# Recognising a Nocardia ML domain with a helical minibinder

The site on this ML domain-containing protein from Nocardia poses a problem of mixed chemistry. A largely hydrophobic helical stretch lies beside strands and loops where prolines and leucines mingle with charged and polar groups. A binder must cover the greasy surface without stranding a polar group, its own or the target's.

Target sequence: MAAITGNAPYARADGYSTVHSIELSGHRPEVPDRCGVRYGAELTLAVEFTPATNARELRAEVTLTDTLGHTAPVPHGVPPDPAAAGVNCPMAAGERYTYRGLVRTLPANYPRLMSSIRMFREPLHQDLTWTLTDDSGAIAVRVQVPMTFEP

Starting 94-residue minibinder: GKEDEKALKRLFKDVKEVAEEFSKNPTKEHMQEIMLIHQILRNLFLKHIPKDKRKEYDKAFDAVAKEMEEYYKKGDYEKLVKAYLKFLDKLWKR

The predicted pose of the binder on its target:
Amino acid sequence: MAAITGNAPYARADGYSTVHSIELSGHRPEVPDRCGVRYGAELTLAVEFTPATNARELRAEVTLTDTLGHTAPVPHGVPPDPAAAGVNCPMAAGERYTYRGLVRTLPANYPRLMSSIRMFREPLHQDLTWTLTDDSGAIAVRVQVPMTFEP
Amino acid sequence: GKEDEKALKRLFKDVKEVAEEFSKNPTKEHMQEIMLIHQILRNLFLKHIPKDKRKEYDKAFDAVAKEMEEYYKKGDYEKLVKAYLKFLDKLWKR
């Protein structure tokens, strides 16, 4: 079995697809077991995969889950849907696809809010989950990234 | 402490200002940002109040998070942000 390549070896993947690579940009790779970012950073997530199953439609979601187990949705993608992000539907089994999308972890345009958050000097640990779900409700690809938001 | 309380009140004010701006243009993306901001606020608040009060406040944070999630599912974005602003006002009266 080939290992998942890319700059995020700490990321995990499951679902019915074979994941070939996971690339994160806009992060500081100073921590070997997690993605470290400053509060308000933008991340680009690129996932290369080959699905084992055909799908007529796909839906992408991005969430953050904190250490208390609470999950919140995050804005993601320009473009926001899988077809515009490089995964054309209908998706064909055995074909290789690359999803590319932005993940905004906080509103970057609100510097006063960012300043107020940073004054606590409190790193926050959250797990980012990107999920690609097909029209049957099955998970085509799910990528989980342990993150730390640094002040 | 006195410094923590001042820092928390400043944070609430800044969160409230963002939420008030979003109430004037309540898009899906803005509501997602409010729900994420709430999660960050919850973590910072609980870490900076006395331990014996954390359970009570955590329940209040959880209740509004569940209320916001329900409005989000229904697409009732105006009600979502209104509920959040009411929650923030309640916390400031302490």
């Amino acid at each position: 079995m080939a290992a998942i390549t890319g700059n995020a070896p700490y990321a995990r993947a499951d679902g019915y697809s074979t994941v070939h690579s996971i690339e994160l940009s806009g992060h500081r790779p100073e921590v070997p077991d997690r993605c470290g970012v400053r509060y308000g950073a933008e991340l680009t997530l690129a996932v290369e995969f080959t699905p084992a199953t055909n799908a007529r439609e796909l839906r992408a979601e991005v969430t953050l889950t904190d250490t208390l187990g609470h999950t919140a949705p995050v804005p993601h993608g320009v473009p926001p849907d899988p077809a515009a992000a490089g995964v054309n539907c209908p998706m064909a089994a055995g074909e290789r696809y690359t999803y590319r999308g932005l993940v905004r972890t906080l509103p970057a345009n609100y510097p006063r809010l960012m300043s107020s958050i940073r004054m606590f000097r409190e790193p926050l640990h959250q797990d980012l989950t990107w999920t690609l779900t097909d029209d049957s409700g099955a998970i085509a690809v799910r990528v989980q990234v342990p993150m730390t938001f640094e002040p | 402490g006195k410094e923590d309380e001042k820092a928390l009140k400043r944070l609430f004010k800044d969160v409230k200002e963002v939420a008030e701006e979003f109430s004037k243009n309540p898009t899906k993306e803005h509501m997602q940002e409010i729900m994420l901001i709430h999660q960050i606020l919850r973590n910072l608040f609980l870490k900076h109040i006395p331990k014996d009060k954390r359970k009570e406040y955590d329940k209040a944070f959880d209740a509004v998070a569940k209320e916001m999630e329900e409005y989000y599912k229904k697409g009732d974005y105006e009600k979502l942000v209104k509920a959040y602003l009411k929650f923030l006002d309640k916390l400031w009266k302490r």

Binder helix 1 follows the target from Y110 to F120, while helix 2 reaches from target P73 and P75 across to E122. All structures and binding effects here are computed, not measured, and may be mistaken. Each variant carries several swaps in the binder and is compared with the reference, the best design so far, initially the starting sequence.

## L11N, R42E and L44A

Following these swaps, the complex is predicted to be much less stable. Binder L11 and L44 both lie against target I117 and F120; N11 retains only I117, and A44 merely grazes target M119. Binder E42 brings a negative charge near target D66, and the pose shifts. Lost hydrophobic cover and repulsion probably both contribute.

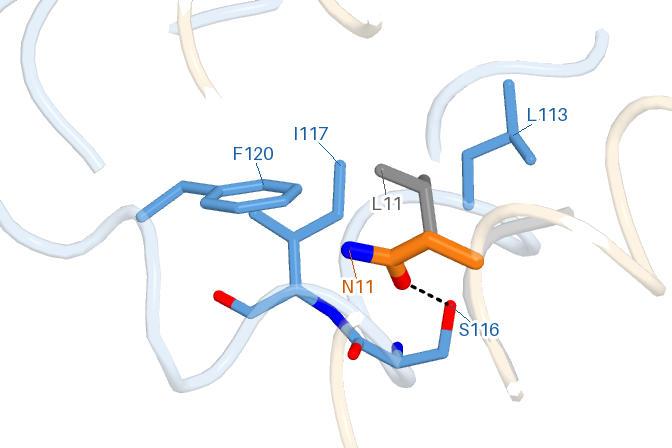
L11N beside target L113, S116, I117 and F120, with the old side chain gray, the new one orange and target residues blue. These views use one predicted model apiece and draw its polar contacts as dashes; the text counts only contacts that most of the models share.

## L11I and E29Q

The sequence containing L11I and E29Q is predicted to bind far more loosely. Binder I11 keeps leucine's partners, and position 29 still only brushes target P75. Binder R10 loses target M119 and binder I40 loses target I117, but the contacts hardly explain so large a drop.

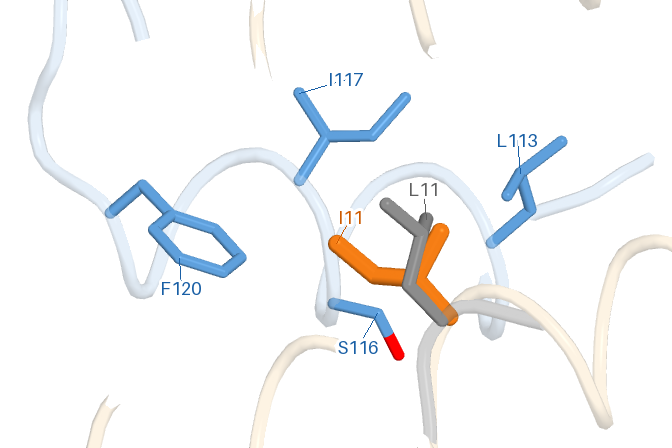
L11I with target L113, S116, I117 and F120.

## L36K and D62Q

The predicted verdict on this pair is a setback. Binder K36 keeps leucine's contacts with target L64 and T105 and adds a hydrogen bond to target Q126, while Q62 gives up a marginal touch on target H70. Binder Q39 loses its bond to the target's A72 backbone. Partly burying lysine's charge may cost more than its bond returns.

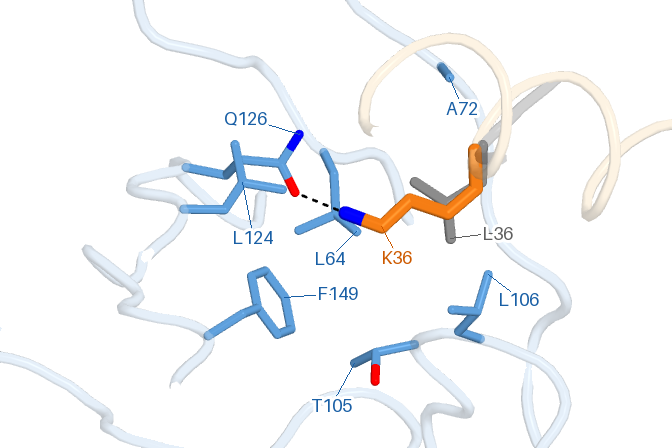
L36K with target L64, T105, Q126 and neighbours.

## V15M, I40M and K47R

If these swaps are made, the binder is expected to bind much worse. Binder M15 sits more fully on target L113, M40 keeps isoleucine's partners, and R47 preserves the salt bridge to target E122. The damage may be indirect: binder L11 and F22 lose target F120 and Y110, respectively.

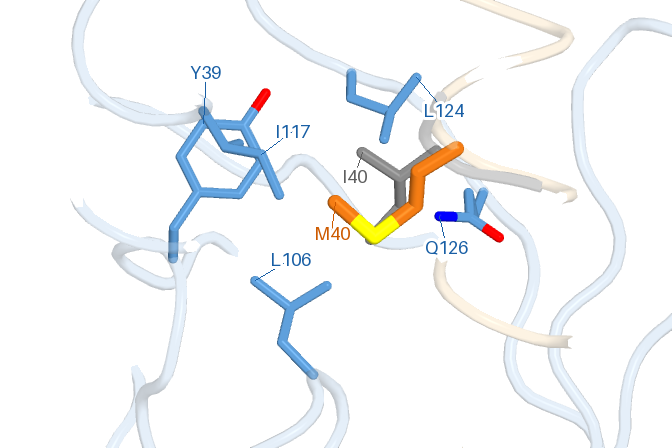
I40M with target Y39, L106, I117, L124 and Q126.

## E17W and L44V

The binder bearing E17W and L44V is predicted to stick far less well than the reference. Tryptophan forfeits the salt bridge from binder E17 to target R112 and finds no lasting partner. The shorter V44 reaches target F120 but no longer I117 or E122. Either loss could matter.

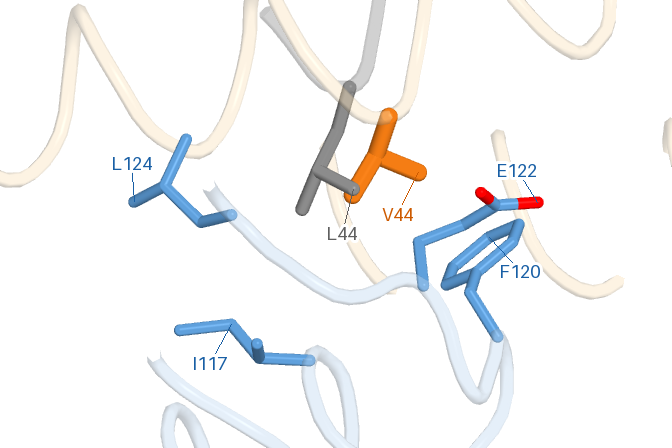
L44V with target I117, F120, E122 and L124.

## E21Y, Q39H and L44V

Following these swaps, the modelled complex is less stable. Binder Y21, like the glutamate, only skims target Y110. Binder H39 keeps the hydrogen bond to target Q126 but loses glutamine's bonds to the backbone of target L64 and A72. Binder V44 again holds only target F120.

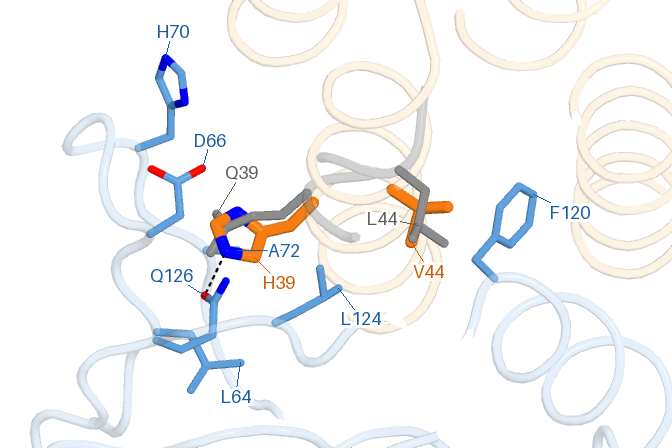
Q39H and L44V with target L64, D66, H70, A72, F120 and Q126.

## L11F and Q32L

The sequence containing this pair is predicted to bind much more loosely. Binder F11 adds target L113 to leucine's contacts, and L32 stays on target P73 and P75. However, binder L36 and I40 lose target L64 and I117, respectively, suggesting that the larger ring may disturb how helix 2 sits.

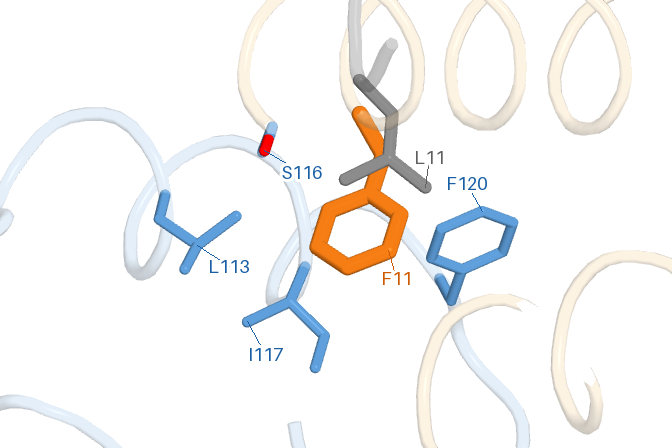
L11F with target L113, S116, I117 and F120.

## L8I, Q32H and M35Q

The computed verdict is a large setback. In the reference, binder L8 meets target F120, M35 meets target P73, and Q32 spans target P73 and P75. The variant cannot be placed reliably on the target, so its contacts offer no explanation.

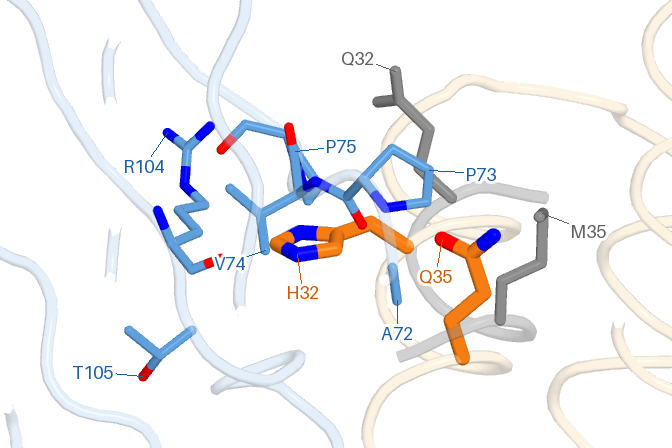
Q32H and M35Q laid onto the earlier design's pose, near target P73, V74 and P75.

## E21W and L44V

If E21W and L44V are made, binding is expected to worsen. Binder W21 rests on target Y110, which glutamate scarcely reached, but V44 once more relinquishes target I117 and E122. Valine has now accompanied a decline with different companions, implicating its shorter reach.

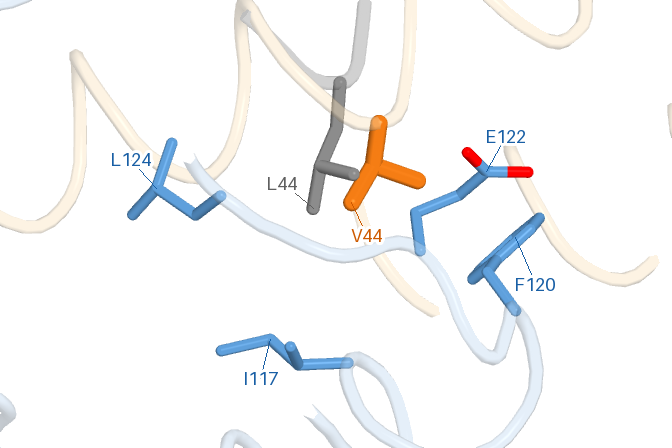
L44V beside target I117, F120, E122 and L124.

## L11H, I40L and L44F

The binder bearing these swaps is predicted to hold on far less well than the reference. The original side chains all converge on target I117, and none of their replacements touches it. Binder L40 also loses target L106. Shape, as well as hydrophobicity, seems to matter here.

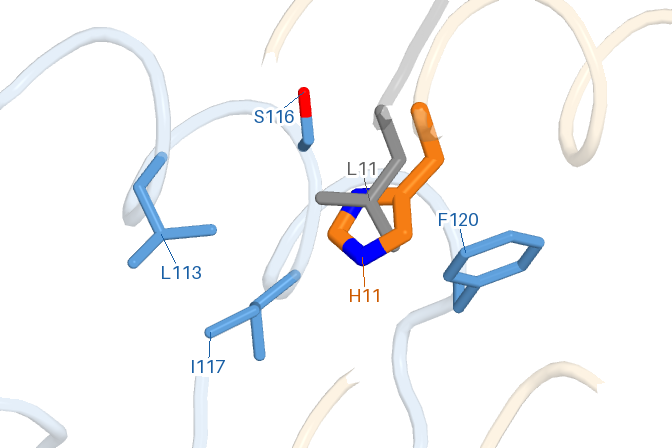
L11H with target L113, S116, I117 and F120.

## A7M and H48F

Following A7M and H48F, the complex is predicted to be more stable. Both positions already touch target F120; binder M7 now extends to target M119, and F48 to target E122. Larger nonpolar groups plausibly shield this patch better, though their shares cannot be separated. Both swaps carry forward in the new reference.

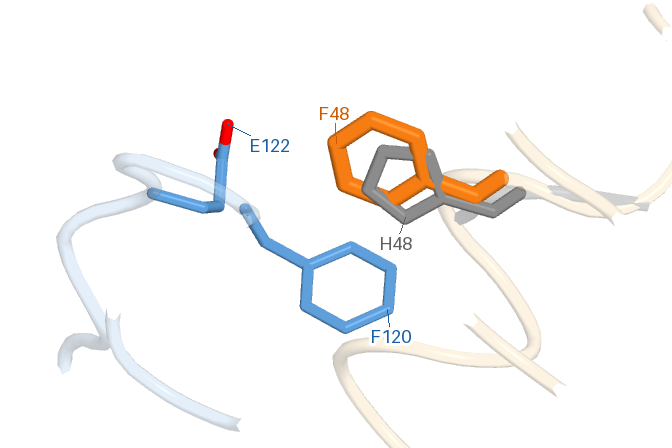
H48F with target F120 and E122.

## M35Q, L36Q and Q39M

The sequence containing these swaps is predicted to bind about as tightly as the reference, which stands. Binder Q35 stays on target P73, while Q36 keeps target P75 but loses L64, A72 and V74. Binder M39 trades hydrogen bonds for broader contact along target L64 to D66. Gains and losses may cancel.

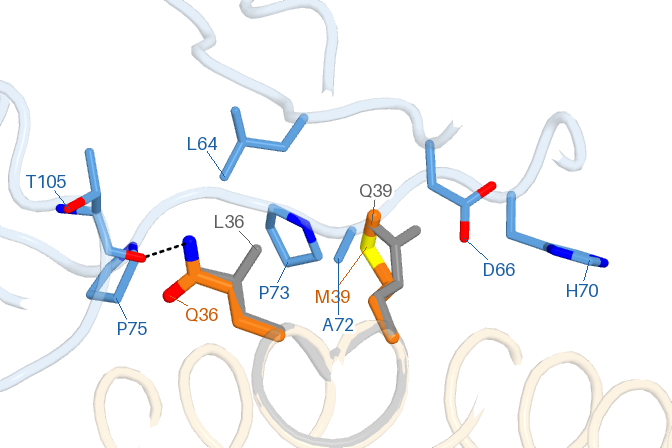
Q39M and L36Q with target L64, D66, H70, A72, P73 and P75.

## Q32E, Q39W and F48D

The prediction for this variant is a large setback. Binder E32 loses target P73. Binder W39 fits against target L64 and D66, but binder N43 loses its hydrogen bond to that aspartate. Binder D48 all but abandons target F120, and a carboxylate probably suits neither that ring nor nearby target E122.

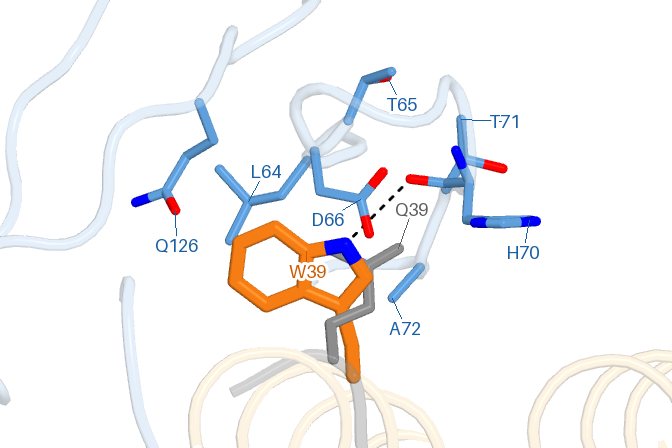
Q39W with target L64, D66, H70, A72 and Q126.

## L8I and Q32H

If just these swaps are made, the binder is expected to bind worse. Binder I8 still meets target F120, and H32 adds target V74 to glutamine's contacts. Elsewhere, binder L11 and Y72 lose target I117 and P73, respectively. The contacts leave the cause unclear.

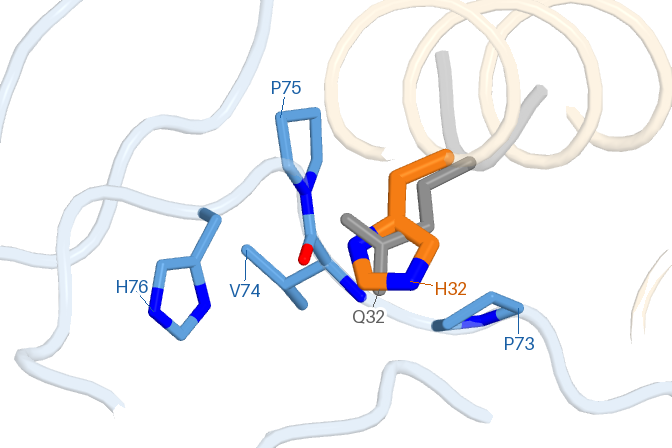
Q32H with target P73, V74, P75 and H76.

## Q39M and N43Y

The binder bearing Q39M and N43Y is predicted to stick better than the reference. Binder M39 gives up glutamine's hydrogen bonds to lie across target L64, D66 and H70 to A72. Binder Y43 exchanges a bond to target D66 for one to E122, keeps target L124 and gains L68. Tyrosine's ring and hydroxyl seem suited to this mixed surface, though the swap is never tested alone. Both join the reference.

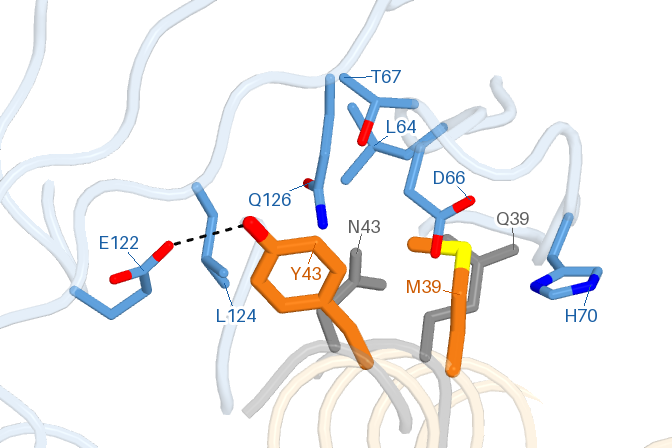
Q39M and N43Y with target L64, D66, H70, E122 and L124.

## M7Y, V15I and R42S

Following these swaps, the modelled complex is less stable. Binder Y7 keeps methionine's partners, target M119 and F120. Binder I15 gains a fuller contact with target L113 as binder V18 loses its own. The short S42 drops arginine's hydrogen bond to target H70, a plausible cost.

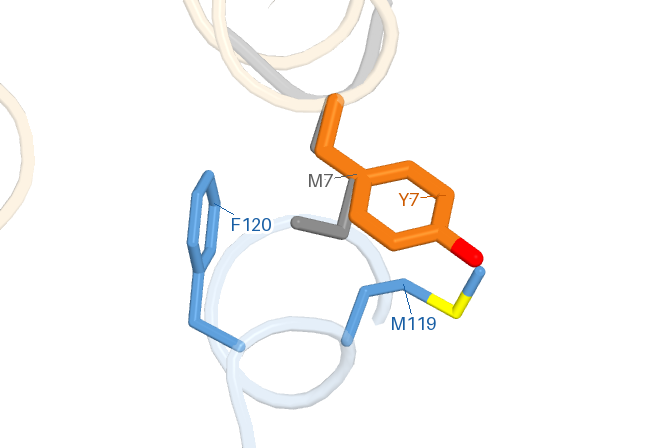
M7Y with target M119 and F120.

## E33Y, L36Q and E69K

The sequence containing these swaps is predicted to bind more tightly, and all are kept. Binder Y33 gives up a hydrogen bond to target H76 but spreads over target P75, L106 and P107, a natural seat for an aromatic ring. Binder Q36 loses target P75 and T105 but bonds to the target's P73 backbone. On helix 3, binder K69 bonds to target T71, where glutamate had no steady partner. The gain may be shared.

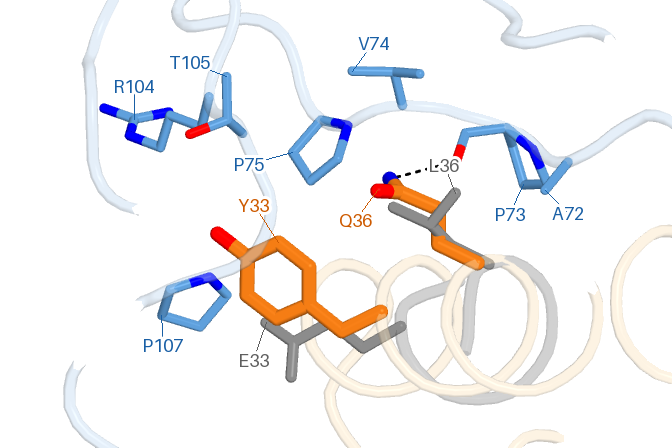
L36Q and E33Y with target A72, P73, P75, T105 and P107.

## What the site asks of a binder

The best design combines A7M, E33Y, L36Q, Q39M, N43Y, H48F and E69K. It is predicted to bind far better than the start, with a confidently modelled interface.

Final sequence: GKEDEKMLKRLFKDVKEVAEEFSKNPTKEHMQYIMQIHMILRYLFLKFIPKDKRKEYDKAFDAVAKEMKEYYKKGDYEKLVKAYLKFLDKLWKR

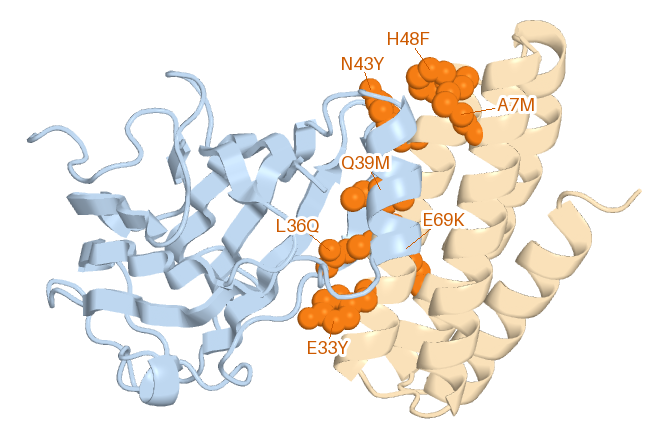
The whole final complex, with the target pale blue, the binder pale orange and side chains that differ from the start as orange spheres.

Because swaps come in groups, lessons about single positions are inferences. The predictions favor keeping binder L11, I40 and L44 around target I117 and F120, with larger nonpolar side chains, M7 and F48, at the edge of that patch. Along helix 2, they favor tyrosine at 33 against the target's prolines, flexible methionine at 39, and tyrosine at 43 between the target's leucines and E122.

Polar binder residues appear best placed where they have a partner: D14 with target S116, E17 with target R112, Q36 with the target's P73 backbone, R42 with target H70, K47 with target E122, and K69 with target T71.

The predictions disfavor reshaping binder positions 11, 40 and 44, even conservatively, and every variant replacing binder Q32 also fares worse. Acids at binder 42 or 48, near the target's own carboxylates, and lysine at 36 likewise appear best avoided.